The target is NAD(P)H azoreductase from Amycolatopsis sp. CA-230715.

Target sequence: MRPGAFAYNTIRLWGETIRRESVVRSPYGDARIAPMHEADIAAVAVTALLDDGHAGAKYVLTGPESLSQREQVEIIGKATGRTIRFEELTEEQAERDGVPTMPLDYLRSAVGAPAEILPTIAEVTGRPARTFAEWAEDHAGDFR

Starting nanobody, numbered sequentially along the chain: EVQLVESGGGLVQAGGSLRLSCVASGIDLDDGLLAWYRQPPGNERDWVATIIFELTYYADSVKGRFTVSRDNAKNTLYLQMNSLEPEDTATYYCWDYDNNIWGQGTLVTVSS

In silico complex, binder last:
């Protein structure tokens, strides 16, 4: 799985500054990813065991939506009832200031096109993949 | 080479406890999805527990009795099994989702 695919990463990357300052500072605000809810990934693991042939297969998973980092911040703001600012950084500023980010080469490559959306979670689990808004509501307490 | 090795299985009386270990080499466990499965004698492999980040998920049959955890400094996944029942008798396997690899398994036998 690609590191930027987990919605949960936003808590690790942005949780502290959202709680303390209502701000996200990151390079590549327009980079798009398809965040996955961790409950869907756990469900894929359960389902893969029930089908022995699929337990040996490597699944390529995405969330159901192509979202920019800015859009993710806006959705977290709605879930928490906060206005959260997005402050765009250069790569150099992020490195200088020790700002946690997803891998910079990954973010750079994710600008300018929609993130790939795969139906795999729904096909494997038989249920629609959970949205980032649903994830943000489930985790609103982690940003307050 | 990516490799998972389970240990800690053995014979235990009902009501007892065991802690299983799964040591990884060739990968870091710091945020990967890892799971424990078990295969009772003559049966299919069943899911037991999953850990991803700090989040844990359990099969209903083990909830409250088993605890999955990870020590990234030791690159090791654990399964603490308490209040063991004869129905917990199985070969226990760890599974790394990202690399789709299984360990060789460790046998747990729970006697009444």
């Amino acid at each position: 799985m690609r590191p930027g695919a987990f919605a949960y990463n936003t808590i690790r990357l942005w949780g502290e500054t959202i709680r303390r300052e209502s701000v996200v500072r990151s390079p590549y605000g327009d980079a798009r990813i398809a965040p996955m809810h961790e409950a869907d990934i756990a469900a894929v693991a359960v389902t893969a065991l029930l089908d022995d042939g699929h337990a040996g297969a490597k699944y390529v998973l995405t969330g159901p939506e192509s979202l920019s980092q800015r859009e993710q911040v806006e959705i977290i703001g709605k879930a928490t009832g906060r206005t959260i600012r997005f402050e765009e950084l250069t790569e150099e500023q992020a490195e200088r200031d020790g700002v946690p980010t997803m891998p910079l080469d990954y973010l750079r490559s994710a600008v300018g096109a929609p993130a790939e959306i795969l139906p795999t979670i729904a096909e494997v689990t038989g249920r629609p993949a959970r949205t980032f808004a649903e994830w943000a509501e489930d985790h609103a307490g982690d940003f307050r | 080479e990516v490799q998972l090795v389970e240990s800690g299985g053995g014979l235990v009386q009902a009501g007892g406890s065991l802690r299983l270990s799964c040591v990884a080499s060739g990968i870091d466990l710091d945020d990967g999805l890892l799971a424990w499965y078990r295969q009772p004698p003559g049966n299919e492999r069943d899911w037991v527990a999953t850990i991803i980040f700090e989040l844990t998920y359990y099969a209903d049959s083990v909830k409250g009795r088993f605890t999955v955890s990870r020590d990234n400094a030791k690159n090791t996944l654990y399964l603490q099994m308490n209040s063991l029942e004869p129905e917990d008798t199985a070969t226990y396997y760890c599974w790394d989702y990202d690399n789709n690899i299984w360990g060789q398994g460790t046998l747990v036998t729970v006697s009444s």

Every structure and every effect on binding described here comes from computation, not experiment.

## Position 99

Mutating N to E at position 99, in the binder's CDR3, is predicted to leave binding about as it is. Neither side chain keeps a steady contact with the target, so the added charge has no evident partner. Elsewhere, binder D31 comes to rest against target R12. The starting design remains the parent sequence.

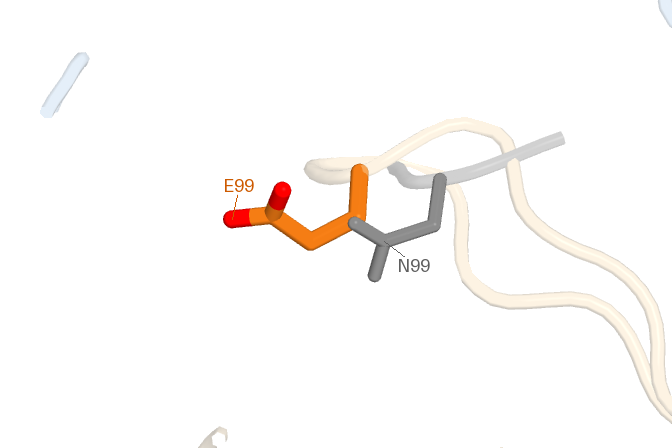
N to E at position 99, with the old side chain gray and the new one orange; target residues, blue in these close-ups, are too distant to appear. Dashes in these pictures mark polar contacts in a single prediction; a bond that most other predictions lack is treated as absent in the text.

## Position 55

The variant with L to V at position 55, in CDR2, is a stronger predicted binder than the parent sequence. Valine packs against target Y8 and E38, just as leucine does. Around it, binder I52 gains contact with target I41, and binder Y57 meets target A39 and hydrogen-bonds to its backbone. Hydrogen bonds from binder E54 to target Y8 and from binder Y97 to the target Y59 backbone are lost. The shorter side chain may let CDR2 settle closer to the helical surface. V55 is carried forward.

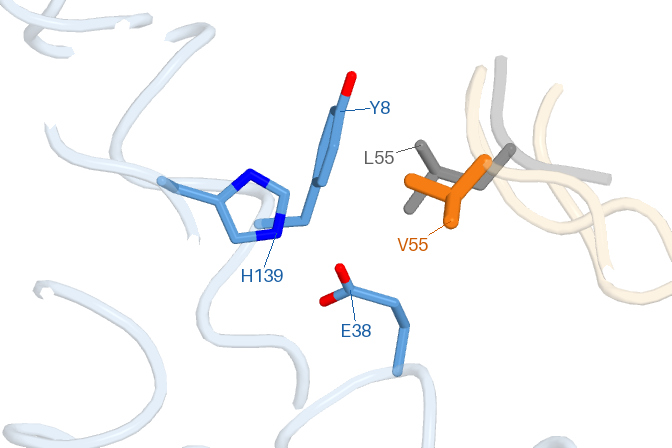
L to V at position 55, beside target Y8, E38 and H139.

## Position 31

Versus the parent sequence, the variant with D to H at position 31, in CDR1, is expected to bind worse. Aspartate lies against target R12 and forms a salt bridge with it, whereas histidine only grazes the arginine. Binder Y97 also loses contact with target A45. Removing a negative charge beside a positive one is the likely cost, and D31 stays.

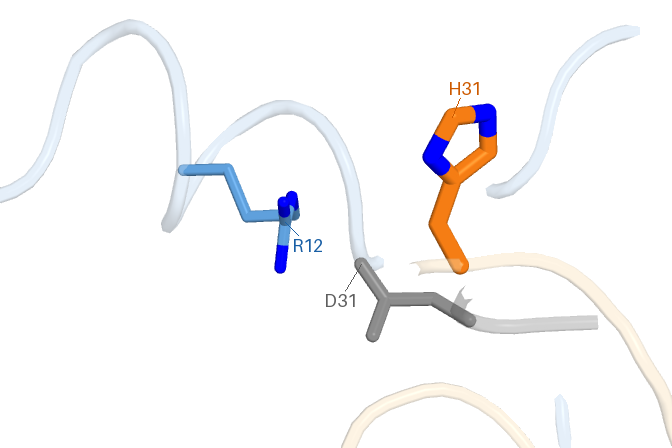
D to H at position 31, beside target R12.

## Position 54

After a mutation of E to V at position 54, in CDR2, the predicted affinity is far lower. The variant has no reliable modelled pose. In the parent sequence the glutamate merely brushes target Y8 and R12, so its contacts do not explain so large a loss. It does form a salt bridge with R12 in the starting design, and its charge may matter even at a distance. E54 is kept.

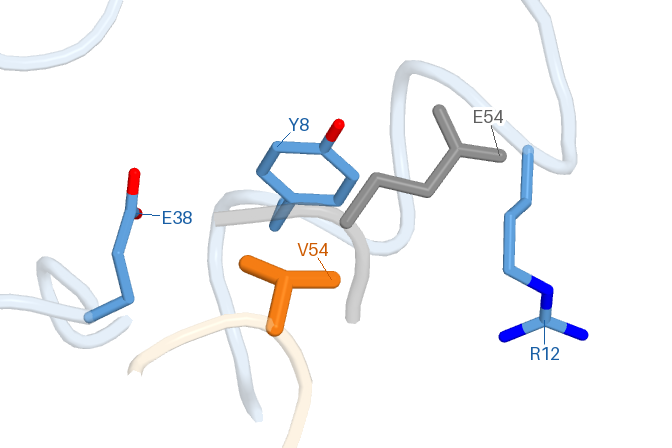
E to V at position 54, near target Y8, R12 and E38.

## Position 55 again

Carrying V to M at position 55, the binder is predicted to attach less firmly. Methionine packs against the same target Y8 and E38. The hydrogen bonds from binder E54 and Y97 seen with leucine return, and contact with target E38 passes from binder I52 to Y57. Both longer side chains thus fare worse than valine despite those bonds, suggesting that a compact fit matters more here. V55 stays.

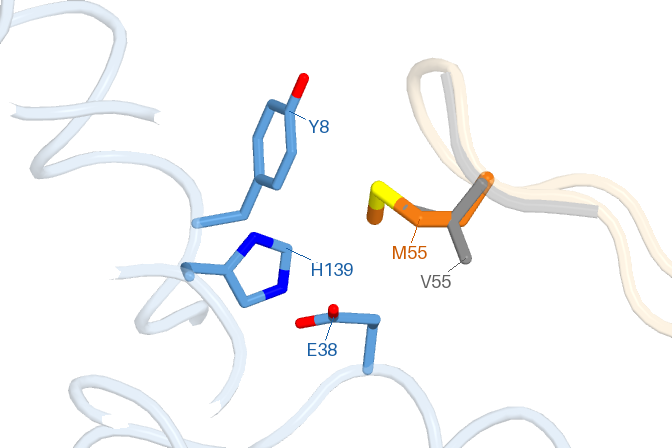
V to M at position 55, beside target Y8, E38 and H139.

## Position 31 again

With D to Y introduced at position 31, the computed affinity falls. Tyrosine still lies against target R12 but cannot form the salt bridge. The pose also shifts: binder W95 and W102 reach target L50, while binder Y37 and W102 leave target L49 and binder Y97 leaves target A45. As with histidine, a ring seems a poor substitute for the charge. The parent sequence is unchanged.

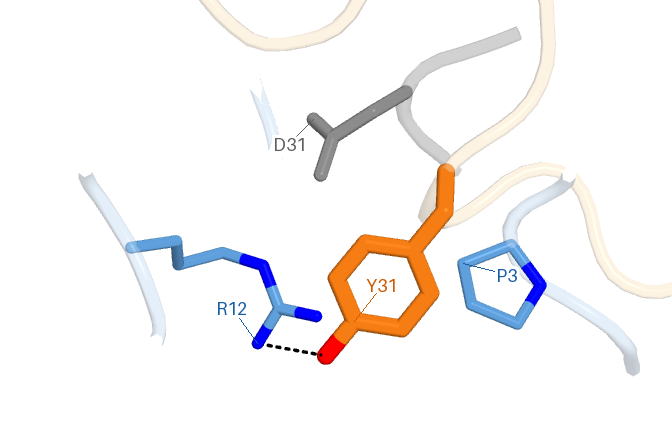
D to Y at position 31, near target P3 and R12.

## Positions 33 and 98

Mutating L to K at position 33, in CDR1, together with D to G at position 98, in CDR3, greatly weakens predicted binding. No dependable pose emerges. In the parent sequence, L33 covers target I41 and A45, and the D98 backbone hydrogen-bonds to target K58. Lysine would bring a charge onto a nonpolar patch, and glycine could loosen the loop, but their effects cannot be separated. Neither mutation is kept.

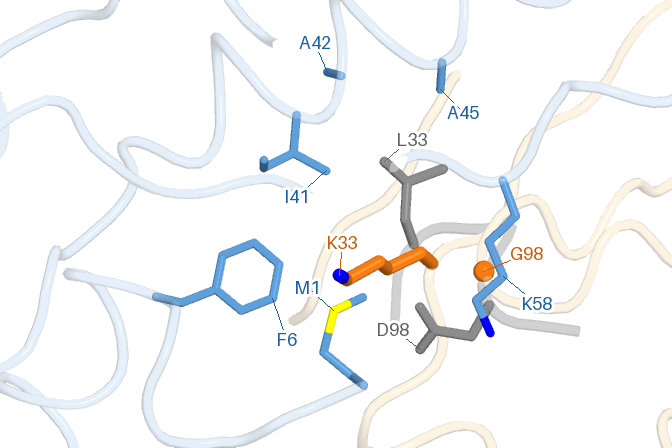
L to K at position 33 and D to G at position 98, laid onto the parent's pose near target M1, F6, I41, A42, A45 and K58.

## Position 53

Set against the parent sequence, the variant with F to W at position 53, in CDR2, is a far weaker predicted binder. Phenylalanine nestles against target F6 and Y8 in an aromatic cluster, while the tryptophan variant cannot be placed with confidence. The larger ring system may be too bulky for this spot, so aromatic character alone appears insufficient. F53 stays.

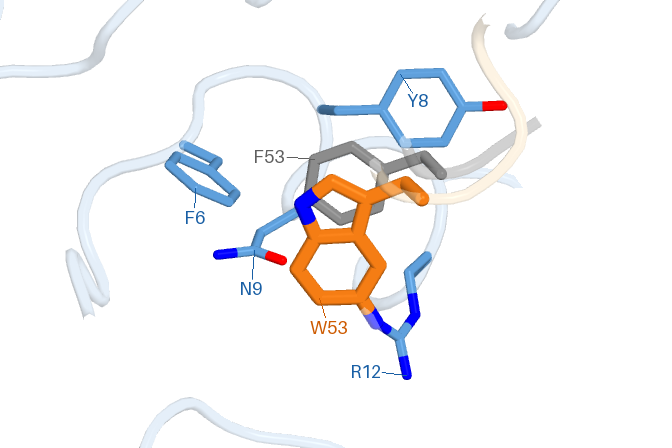
F to W at position 53, near target F6, Y8, N9 and R12.

## Positions 31 and 54

The variant combining D to V at position 31 with E to W at position 54 is expected to bind far worse than the parent sequence. It yields no trustworthy pose. Both acidic side chains near target R12 are gone: the salt-bridging D31 and the lightly touching E54. The loss agrees with the single mutations at these positions, though it cannot be divided between them. Both acids are retained.

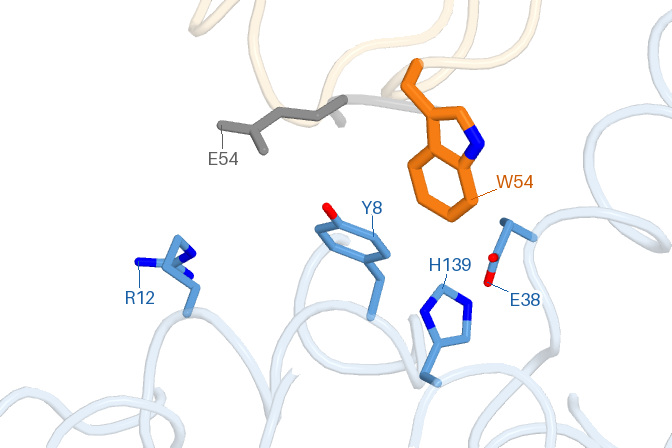
E to W at position 54, one of the paired mutations, near target Y8, R12, E38 and H139.

## Position 57

After a mutation of Y to Q at position 57, in CDR2, the computed affinity is much lower. Tyrosine lies over target A39 and A42 and hydrogen-bonds to the A39 backbone; with glutamine, no convincing pose is found. Alanines leave a helix face shallow and open, which suits a flat ring. Glutamine can form hydrogen bonds but probably cannot replace that cover. Y57 stays.

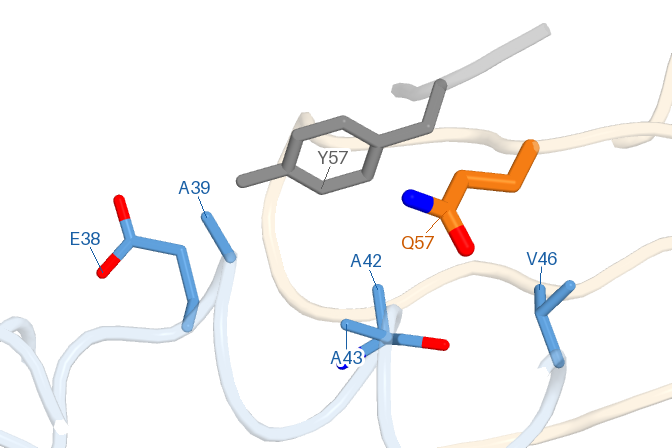
Y to Q at position 57, near target E38, A39, A42, A43 and V46.

## Positions 50 and 99

Carrying T to I at position 50, in CDR2, and N to E at position 99, the binder is predicted to attach more firmly. Threonine hardly reaches target A42, whereas the larger, nonpolar isoleucine packs against it. Position 99 has no steady contact before or after. Since E99 alone made little difference earlier, I50 is the likelier source of the gain, although it is not tested alone. Both mutations enter the parent sequence.

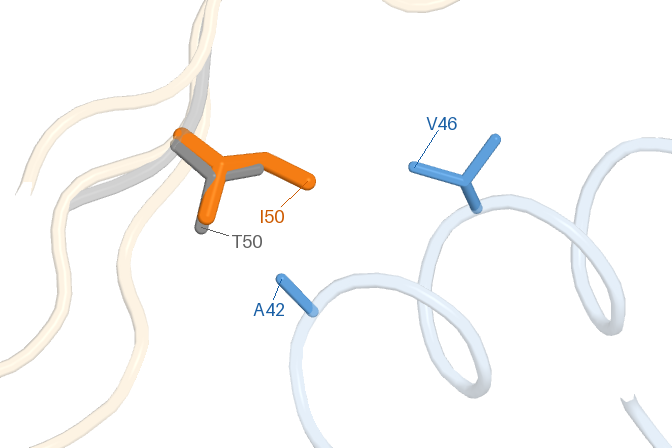
T to I at position 50, near target A42 and V46.

## Position 97

With Y to F introduced at position 97, in CDR3, the predicted affinity rises. Tyrosine rests on target A45, while phenylalanine also engages target I41, V44 and L61. Removing the hydroxyl probably lets the ring sit deeper among these nonpolar side chains without burying a polar group. The gain comes despite the loss of the hydrogen bond between the binder's D98 backbone and target K58. F97 is carried forward.

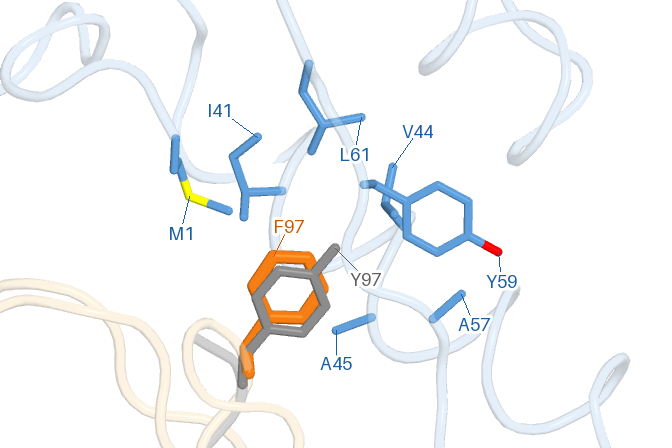
Y to F at position 97, near target M1, I41, V44, A45, A57, Y59 and L61.

## Positions 30 and 100

Mutating D to G at position 30, in CDR1, along with N to S at position 100, in CDR3, strengthens predicted binding. Neither residue at position 30 touches the target steadily. Asparagine at 100 lies against target A55 and G56 and hydrogen-bonds to the G56 backbone. Serine bonds to the backbones of both G56 and A57 and packs against G56 and K58, while binder F97 gains target Y59. A small polar group seems to suit this loop, but G30 may contribute indirectly. Both mutations are kept.

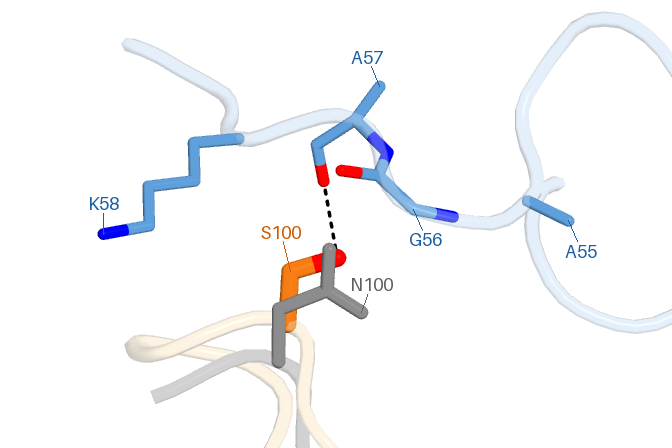
N to S at position 100, beside target A55, G56, A57 and K58.

## Position 98

The variant with D to N at position 98 is predicted to be roughly equivalent to the parent sequence. Aspartate now has only a glancing contact with target K58, and asparagine leans on target M1 instead. The negative charge appears to contribute little at this position. D98 remains in the parent sequence.

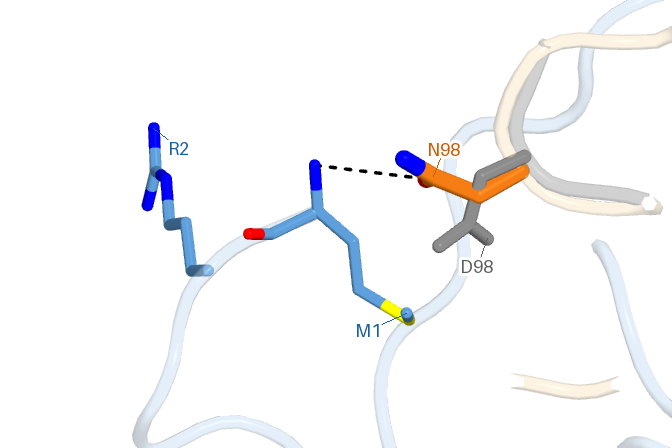
D to N at position 98, near target M1 and R2.

## Positions 97 and 100

Versus the parent sequence, the variant with F to Y at position 97 and S to L at position 100 is expected to bind worse. Tyrosine loses target I41 and only skims V44, A45, Y59 and L61. Leucine packs against target A57 and K58 but lacks the hydroxyl of serine, and the hydrogen bonds to the target backbone disappear. Either mutation could account for the decline, and neither is kept.

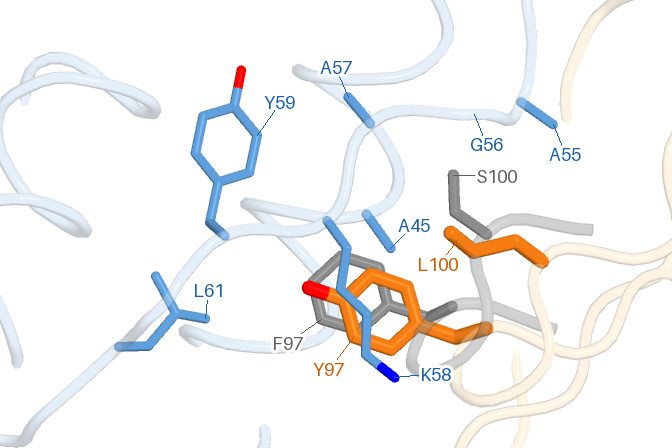
F to Y at position 97 and S to L at position 100, near target A45, the A55 to Y59 loop and L61.

## Positions 34 and 97

After mutations of L to M at position 34, in CDR1, and F to Y at position 97, the predicted affinity is lower. Position 34 makes no steady contact with either side chain. Tyrosine keeps only target A45, and binder S100 loses its hydrogen bonds to target G56 and A57. This fits the earlier preference for phenylalanine and suggests that the hydroxyl displaces the neighboring loop, although an effect of M34 cannot be excluded. The parent sequence stands.

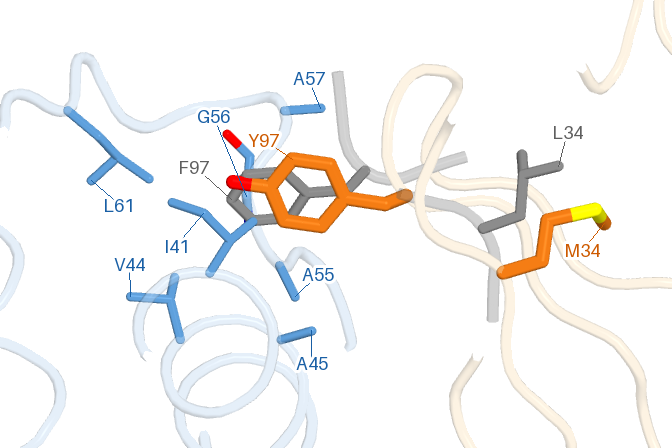
F to Y at position 97, in the variant that also carries L to M at position 34, near target I41, V44, A45, A55, G56, A57 and L61.

## Position 33

Carrying L to Y at position 33, the binder is predicted to attach far less firmly. Leucine fits against target I41, A42 and A45; tyrosine keeps I41 but trades the alanines for target F6. Binder I52 picks up target A42, but binder W95 loses target A45, and binder F97 loses target I41 and Y59. The larger ring probably crowds the center of the interface and pushes CDR3 out of place. L33 stays.

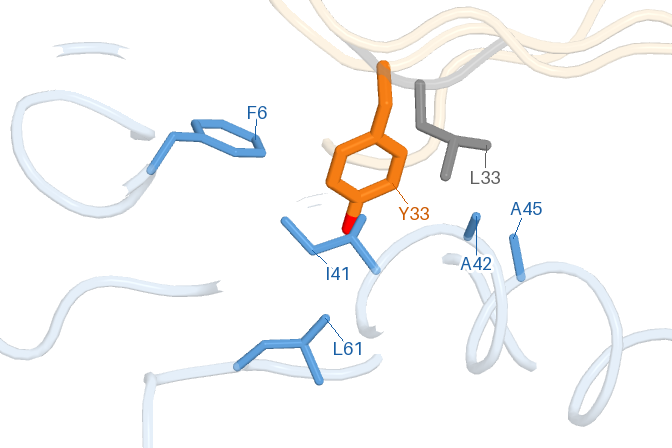
L to Y at position 33, near target F6, I41, A42, A45 and L61.

## What the target favors

The best design overall carries G30, I50, V55, F97, E99 and S100. It is predicted to bind far better than the starting nanobody, with a confidently modelled interface.

Final sequence: EVQLVESGGGLVQAGGSLRLSCVASGIDLGDGLLAWYRQPPGNERDWVAIIIFEVTYYADSVKGRFTVSRDNAKNTLYLQMNSLEPEDTATYYCWDFDESIWGQGTLVTVSS

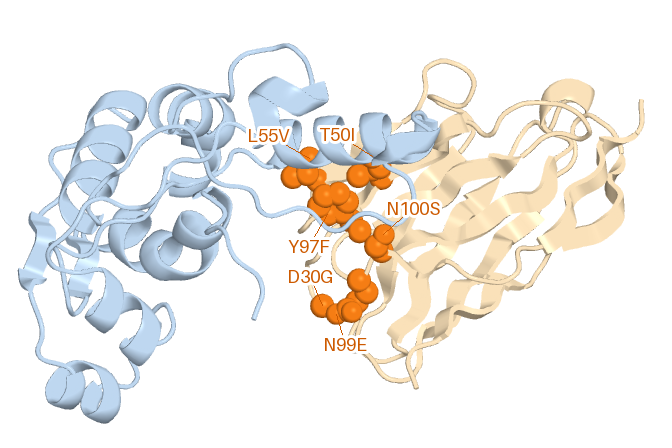
The final complex, with the target pale blue, the binder pale orange and side chains that differ from the start as orange spheres.

The predictions favor close nonpolar cover of the target's helical face from A39 to L49. Binder L33 and I50 supply aliphatic side chains, Y57 a flat ring with a hydrogen bond, and F97 a ring without a hydroxyl that reaches toward target L61. Binder Y37, W47 and W95 extend this cover, though they are never varied. Near target F6 and Y8, the favored choices are phenylalanine at binder position 53 and a compact valine at 55.

Polar partners line the edges. The predictions favor acids at binder positions 31 and 54, both of which form salt bridges with target R12 in the final model. Binder S100 hydrogen-bonds to the target's G56 and A57 backbone, and binder E99 pairs with target K58, although E99 alone brings no clear predicted gain. Position 98 tolerates losing its charge.

The changes to avoid, by these predictions, are removing the acids near target R12, adding bulk at binder positions 33, 53 or 55, trading the ring at 57 for glutamine, and restoring the hydroxyl at 97.